Q: The target is a transcription elongation factor from Flavobacterium, or possibly one domain of it: MDKSKILTEIAAALQEHIRHIEASVTRYKLASDIDDDDTMDPEDLSRQAEASDMQLRFEQLLLQAKEQEFFIMDHDDENHDSIVPGALIETDSHYIYIGISVPSFQLEDKTVLTISEKAPAYLAMRGKKPGDTLELGEHYYKIVSIL

The starting minibinder is: SLDKEKMDKFVLMGMDPFEFVDLQIDELEEQGITNPKDIFKFLKEILKFLKKNANILGYSESALKNLEKAFKKQAKKGDPEEFIFELKEFLANQ

Predicted complex (target, then binder):
């Protein structure tokens, strides 16, 4: 599979994740905005504060997800022969992209994983080459290629 | 049901625990699971996962004990939504 095509699918998955976070920001923003201040009791004020806390957390996640978009754009024309940020690793069952962390998804017969450069999995796989075995949790995967 | 393989991979991949748990709860809701007992069974598996991975995640033992107290309290009341909020607040402040 071409690296460019796989990165397009990763970017699409990240866009869907961003849309989900944006919907959550909107939902909690609406929940934190009470239209009738004169009728608020302590329970209503507590719920408003809780919704505001959730809104702030999702806004932080949104900023992080947008930074991941910039990471993909900054690295999308790179080719690598070692496991570094921006590299795409193909195994017998997975595609693994280094540098961001979003929910996994299926692409044809393989699972796409994204692994941040701070993750224990990335730190454990540095220095490995095609033909080597990766240990991810309780599973072992053979590296086919690095791009 | 909770996919333990996904959970183990998430810890290794470096995803934010608040983000991961939020997605798992959304997935539960999309499956149409509304029975409080089934929701608490799901939430108990999340709690077990956080405890198993406390060292890697950097969670203190006292913070996890407080979260366990909250789980038992809300499970007795049958109020999974209140525990979900408490869980998310715990994760947001770590």
């Amino acid at each position: 599979m071409d690296k460019s095509k796989i990165l397009t699918e990763i970017a699409a998955a990240l866009q869907e994740h961003i849309r989900h976070i944006e919907a959550s920001v909107t939902r909690y923003k609406l929940a934190s905005d009470i239209d009738d201040d004169d009728t608020m009791d302590p329970e209503d004020l507590s719920r408003q504060a809780e919704a505001s806390d959730m809104q702030l957390r999702f806004e932080q996640l949104l900023l992080q997800a947008k930074e991941q978009e910039f990471f993909i754009m900054d690295h999308d024309d790179e080719n690598h022969d070692s496991i570094v940020p921006g590299a795409l690793i193909e195994t017998d069952s997975h595609y693994i992209y280094i540098g961001i962390s979003v929910p996994s998804f299926q692409l044809e017969d393989k699972t796409v994983l994204t692994i941040s450069e701070k993750a224990p999995a990335y730190l454990a796989m540095r220095g490995k080459k095609p033909g080597d075995t990766l240990e991810l949790g309780e599973h072992y995967y053979k590296i086919v290629s690095i791009l | 049901s909770l996919d333990k393989e996904k959970m183990d991979k998430f810890v290794l991949m470096g995803m934010d625990p608040f983000e991961f748990v939020d997605l798992q709860i959304d997935e539960l809701e999309e499956q149409g699971i509304t029975n409080p007992k089934d929701i608490f069974k799901f939430l108990k598996e999340i709690l077990k996962f956080l405890k198993k991975n406390a060292n890697i995640l950097g969670y203190s033992e006292s913070a996890l004990k407080n979260l366990e107290k909250a789980f038992k309290k809300q499970a007795k009341k049958g109020d999974p939504e209140e525990f979900i909020f408490e869980l998310k607040e715990f994760l947001a402040n770590q």

A: Every structure and every effect on binding here is a computed estimate, and none has been measured.

Q: Assume E5->N and K9->F are introduced into the binder. Is binding predicted to drop?

A: No, it is predicted to stay level. In the binder's first helix, N5 gains a hydrogen bond to target E138, where E5 has no lasting contact. K9 only grazes target H94, L113 and Y141, whereas F9 rests against L136. The new contacts bring no net benefit, so the starting design remains the incumbent.

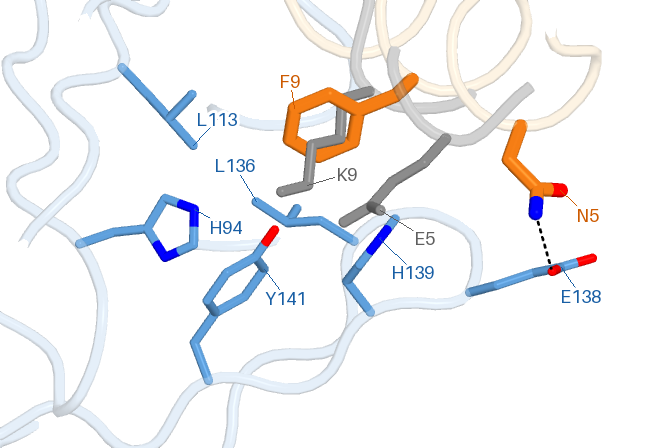
K9->F and E5->N near target H94, L113, L136 and E138, with old side chains gray, new ones orange and target residues blue. Only one of the repeated predictions is pictured each time, with dashes for its possible hydrogen bonds; the text counts only contacts that most of the models share.

Q: Would ordering D26->N with K88->Q give me a better binder than I have now?

A: No, an equivalent one is expected. In helix 2, N26 gives up the aspartate's hydrogen bond to target H20. In helix 5, Q88 keeps the lysine's contact with target M54 and adds a hydrogen bond to Y28. The pose shifts, and binder L12 leaves target L136. Gains and losses may cancel, and neither replacement is kept.

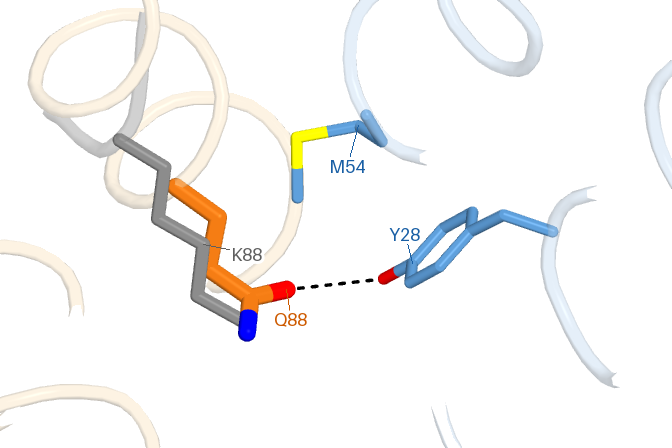
K88->Q beside target Y28 and M54.

Q: Pick the word for predicted binding with L12->I and A92->I: stronger or weaker?

A: Stronger. In helix 1, L12 touches target L136 and forms a backbone hydrogen bond with A121; I12 instead nestles among I115, A121 and L136. In helix 5, A92 hardly reaches target R57, while the larger I92 lies against D53, M54 and R57. Better nonpolar packing at either site could explain the gain. This becomes the incumbent.

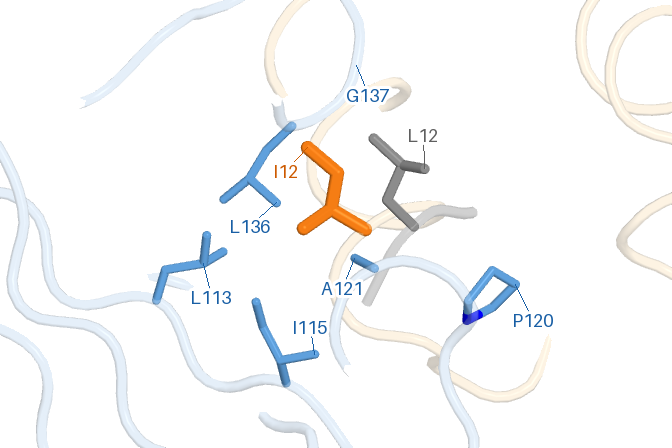
L12->I among target I115, A121 and L136.

Q: Should the M13->N, E19->T variant bind worse than the incumbent?

A: Yes, it is predicted to be worse. N13 trades the methionine's packing against target V102 and L113 for hydrogen bonds to S101, V102 and T114. In helix 2, E19 hydrogen-bonds to target H17 and lies along L61, but the short T19 scarcely reaches either. Binder I12 also loses target A121. The new polar bonds apparently cannot make up for the losses, and the pair is dropped.

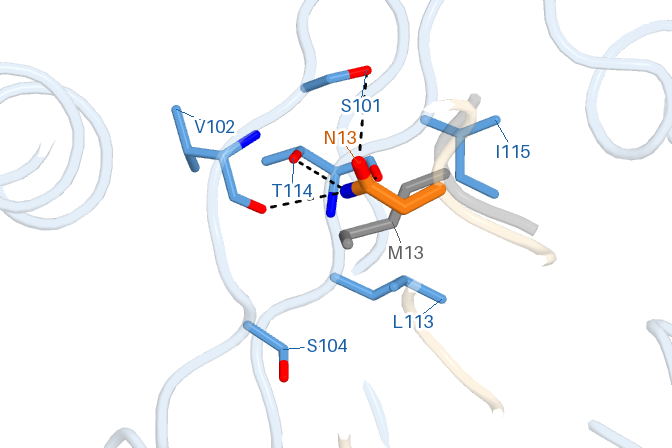
M13->N near target S101, V102, L113 and T114.

Q: Is binding enhanced by F18->P with E19->R?

A: No, it is greatly diminished in the prediction, with no reliable pose to inspect. In the incumbent, F18 sits against target M54, R57, F58 and L61, and E19 bonds to H17. Proline would shrink that nonpolar contact and could disturb helix 2, while arginine reverses the neighboring charge. Either could be responsible, and neither is kept.

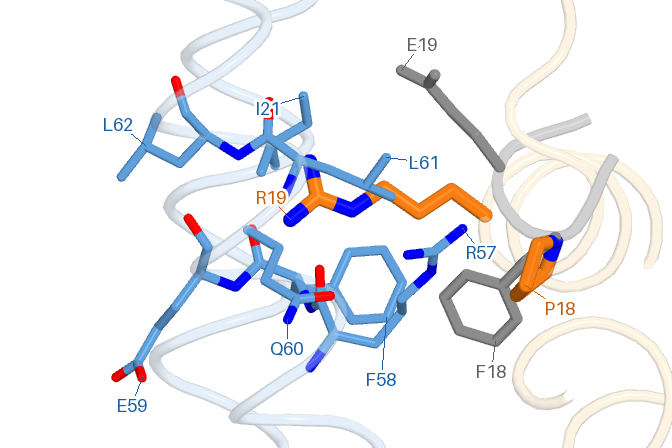
E19->R and F18->P laid onto the earlier design's pose, near target I21, R57, F58 and L61.

Q: Suppose D16->W and E82->R go in. Is binding predicted to fall?

A: Yes, sharply, and the complex cannot be placed with confidence. The incumbent's loop residue D16 forms a salt bridge with target R57 and touches L61, while E82 in helix 5 pairs with target R47. The replacements remove both acids, putting a bulky ring by one arginine and a like charge by the other, which plausibly explains the fall. The incumbent stays.

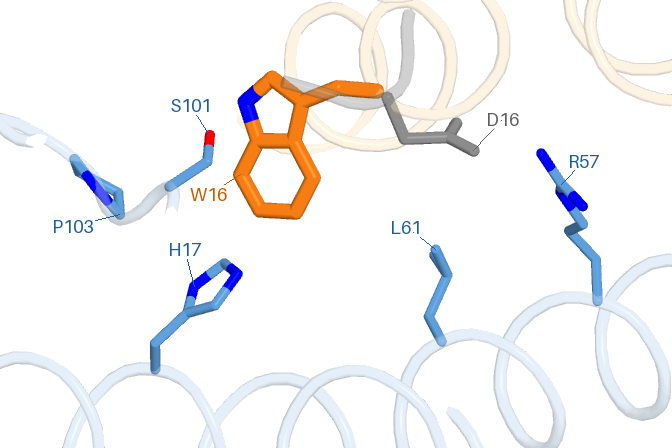
D16->W laid onto the earlier design's pose, near target H17, R57 and L61.

Q: Would D26->S with E89->Q be a better binder to order?

A: No, it is predicted to be equivalent. S26 forfeits the aspartate's hydrogen bond to target H20 and its salt bridge with R27. Q89, in helix 5, removes a negative charge near target D53 and touches E50. Elsewhere, binder K52 pairs with target E138, while binder M15 and F18 lose some packing. Relief of repulsion may offset the losses, and nothing carries forward.

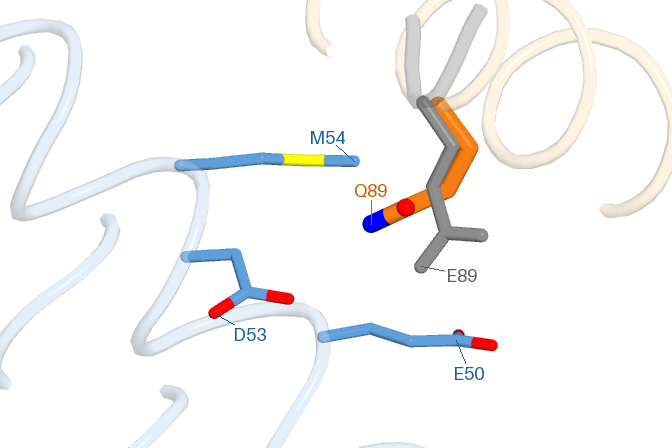
E89->Q beside target E50, D53 and M54.

Q: With M13->Q and F85->M, is predicted binding stronger or weaker?

A: Stronger. Q13 retains the methionine's contact with target L113 and its backbone bond to S116, while adding hydrogen bonds to T114 and the V102 backbone. Unlike the shorter asparagine, it seems able to bond and still reach L113. In helix 5, F85 touches target E50, and the flexible M85 reaches M54 too. The pair shares the credit and becomes the incumbent, despite losing binder E82's salt bridge.

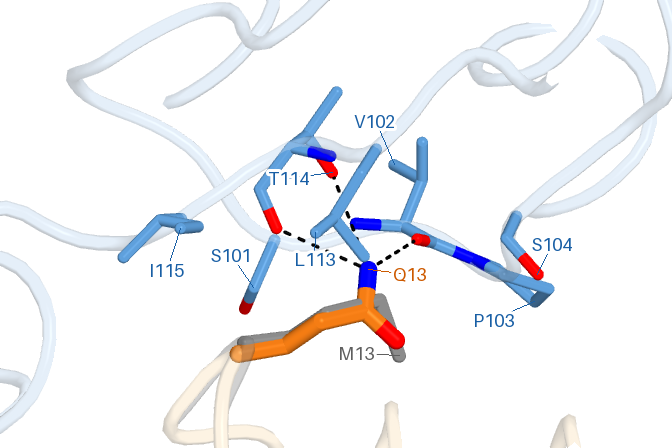
M13->Q beside target V102, L113 and T114.

Q: In deciding what to keep, should I expect K9->P with F18->Y to bind worse than the incumbent?

A: Yes, far worse by prediction, and no trustworthy pose emerges. K9 lies against target L113, and proline there could break helix 1. Tyrosine adds a hydroxyl where F18 meets target M54, R57, F58 and L61, a largely nonpolar patch that may not accommodate it. The effects cannot be separated, and both replacements are discarded.

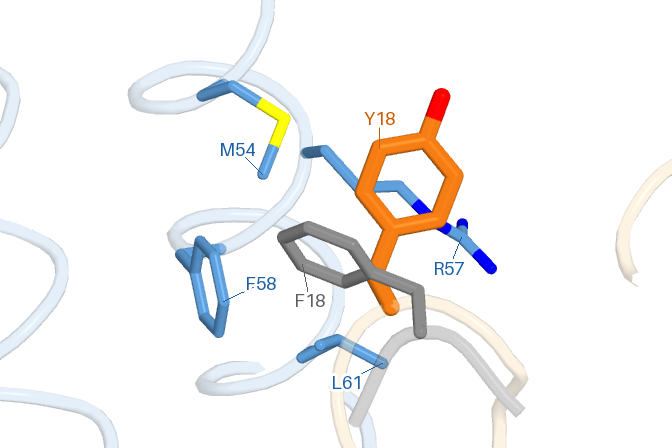
F18->Y near target M54, R57, F58 and L61.

Q: Do L47->V and E89->M enhance binding?

A: Yes, the modelled binding is enhanced. Binder position 47, in helix 3, has no lasting target contact either way. M89 touches target E50, D53 and M54 just as E89 does, but without a like charge beside D53. Binder I92 also shifts from target M54 toward D53. An uncharged, nonpolar side chain at 89 probably helps, though an indirect effect of V47 is possible. Both join the incumbent.

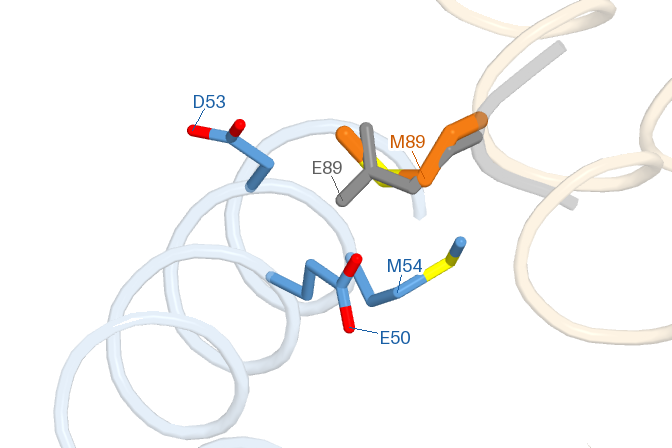
E89->M against target E50, D53 and M54.

Q: Assume M15->H and E19->S are introduced. Is a drop in binding predicted?

A: Yes, a large one. In the binder's loop, H15 preserves the methionine's contacts with target S101, V102 and P103 and adds a hydrogen bond to S101. S19, however, loses the glutamate's bond to target H17 and hardly touches L61. Binder I12 and Q13 also lose contacts. Shortening residue 19 is a suspect again, but H15 may contribute. The incumbent stands.

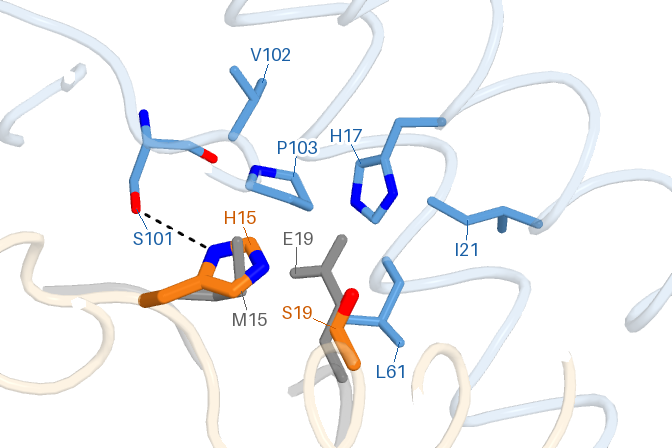
M15->H and E19->S near target H17, L61, S101, V102 and P103.

Q: Would ordering Q13->N, D16->N, K88->R and I92->F together get me a better binder?

A: No, a much worse one is predicted, without a dependable pose. In the incumbent, Q13 bonds to target V102 and T114, D16 pairs with R57, K88 touches M54, and I92 lies against D53 and R57. Shortening residue 13, neutralizing 16 or crowding helix 5 could each do harm. None is retained.

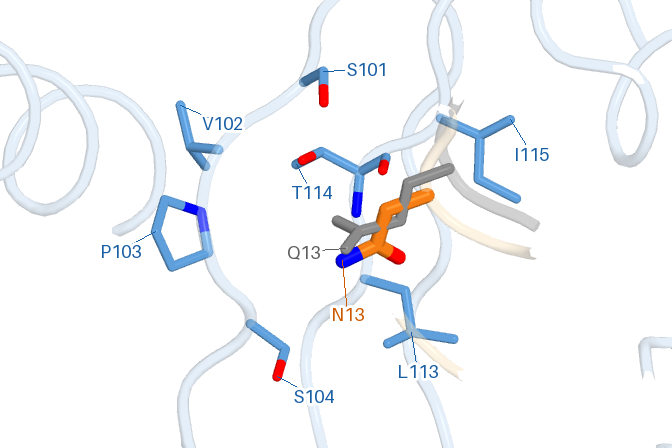
Q13->N near target V102, L113 and T114.

Q: Stronger or weaker: what is predicted for F18->L, L23->D, D26->Q and F42->V?

A: Much stronger. L18 keeps the phenylalanine's contacts with target M54, R57 and F58, though not L61. L23 merely rests against target H17 and H20, whereas D23 hydrogen-bonds to both and touches P103. Q26 swaps the aspartate's bond to target H20 for bonds to that residue's backbone and to S24, which binder D22 now bonds to as well. Position 42, in helix 3, stays off the interface.

The richer polar network along helix 2 is a likely cause, since histidines make good partners for a carboxylate, but no replacement is isolated. The whole set becomes the incumbent.

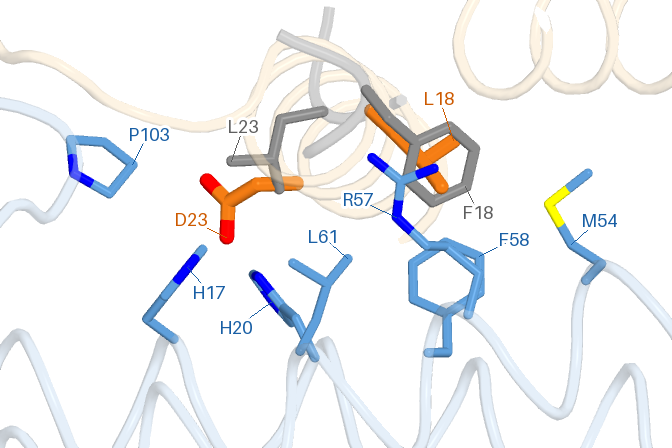
F18->L and L23->D near target H17, H20, M54, R57 and F58.

Q: Should a variant with K9->V, Q26->T, K88->M and M89->N bind worse than the incumbent?

A: Yes, it is expected to be far worse. K9 now hydrogen-bonds to target H94 and touches S104 and L113; V9 keeps only L113. T26 loses the glutamine's bonds to target H20 and S24, and M88 loses the lysine's bond to Y28. N89 keeps the methionine's contacts and adds a bond to target E50, apparently too little compensation. The set is dropped.

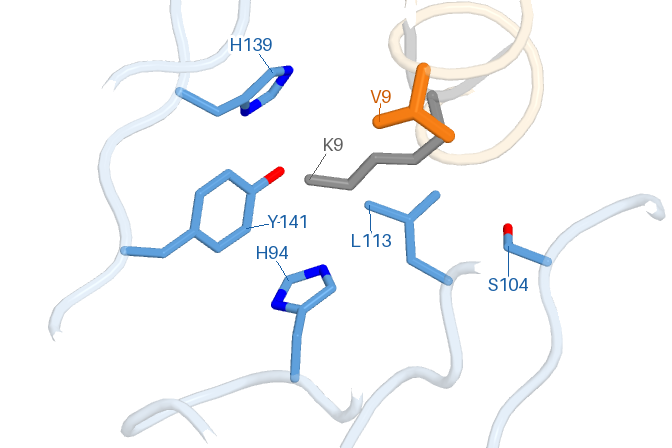
K9->V near target H94, S104 and L113.

Q: Is binding enhanced by I12->L with I92->Q?

A: No, it is predicted to be diminished. I12 touches only target L136 in this pose, and L12 adds A121 and G137, so lost contacts offer no explanation there. Q92 trades the isoleucine's contact with target R57 for packing and a backbone bond at D53, while keeping M54. A nonpolar residue may suit position 92 better. Both isoleucines stay.

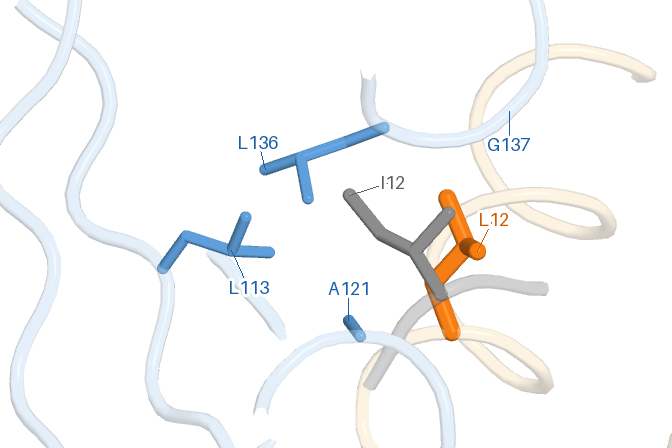
I12->L beside target A121, L136 and G137.

Q: If K9->R and F20->D are introduced, is binding predicted to drop?

A: Yes, it is predicted to drop. R9 keeps the charge but abandons the lysine's contacts with target H94, S104 and L113, only brushing P103. Binder F20, in helix 2, rests on target P103, while D20 makes no lasting contact. Binder D22 moves from target S24 to R27 and Y28, and binder D23 lets go of H17, suggesting a disturbed polar network. The incumbent is unchanged.

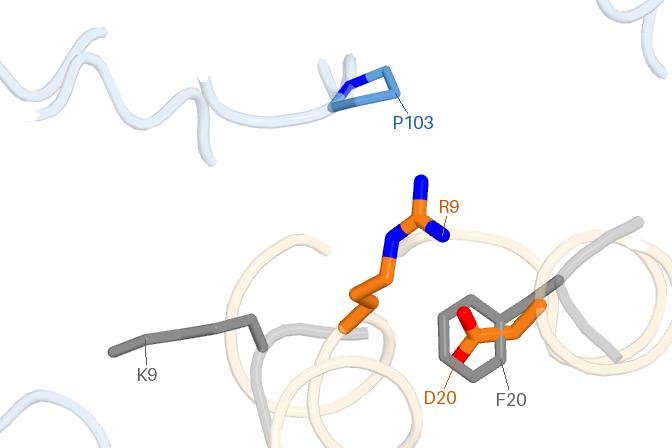
K9->R and F20->D near target P103, with the old binder laid onto the new pose.

Q: Would I get a better binder by ordering E19->K with E30->D?

A: No, the prediction is a far worse one. The pose shifts, and K19 lies against target H20, I21 and F58 without the glutamate's bond to H17. In helix 2, E30 forms a salt bridge with target R19 and a hydrogen bond to H20, despite nearby E16. D30 has the same charge but holds neither, so reach probably matters. Both glutamates remain.

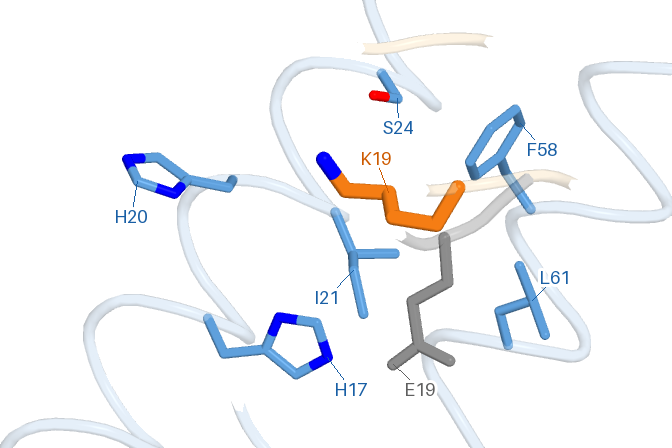
E19->K near target H17, H20, I21 and F58.

Q: For Q26->G with E30->K, is predicted binding stronger or weaker?

A: Weaker. Neither new residue holds a target contact, so Q26's bonds to target H20 and S24 disappear, along with E30's to R19 and H20. Glycine may also loosen the helix, and lysine could be repelled by target R19. Binder Q13 and M15 gain contacts, but K9 loses target H94. The variant is set aside.

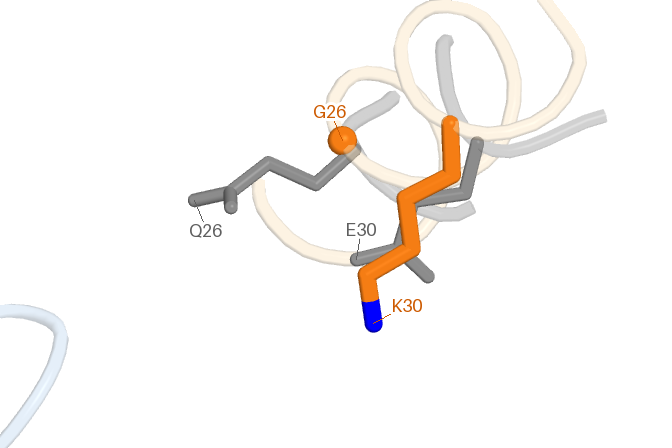
Q26->G and E30->K with the old binder laid onto the new pose and no target residue close enough to draw.

Q: Which design is best overall?

A: The incumbent from step 13, which has a confidently modelled interface and is predicted to bind far better than the start. It carries L12->I, M13->Q, F18->L, L23->D, D26->Q, F42->V, L47->V, F85->M, E89->M and A92->I.

Its sequence is: SLDKEKMDKFVIQGMDPLEFVDDQIQELEEQGITNPKDIFKVLKEIVKFLKKNANILGYSESALKNLEKAFKKQAKKGDPEEFIMELKMFLINQ

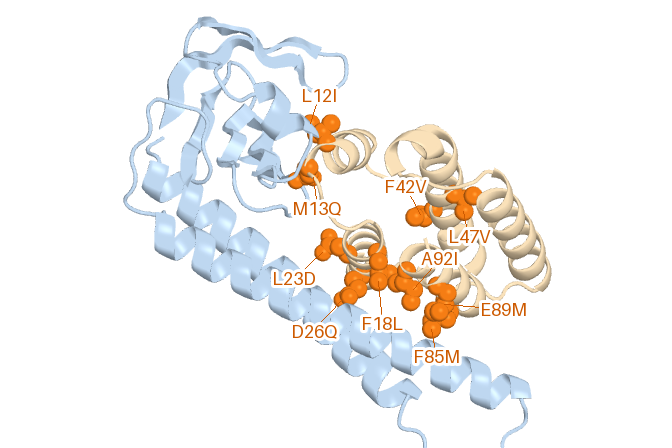
The final complex, with the target pale blue, the binder pale orange and side chains that differ from the start as orange spheres.

Q: What does this target want from a binder?

A: The predictions favor nonpolar packing around target M54, supplied by binder L18, M85, M89 and I92, and against target P103, supplied by M15 and F20. Along helix 2, they favor polar side chains of suitable reach: binder E19, D23, Q26 and E30 engage target H17, R19, H20 and S24. Binder D16 pairs with target R57, and K88 bonds to Y28. In helix 1, K9 reaches target H94, I12 covers L136, and Q13 bonds to V102 and T114.

Replacements always come in groups, so individual preferences remain inferences. The predictions argue against prolines in the contacting helices, asparagine at 13, removing the acid at 16, shortening or reversing the glutamates at 19 and 30, and keeping an acid at 89 beside target D53.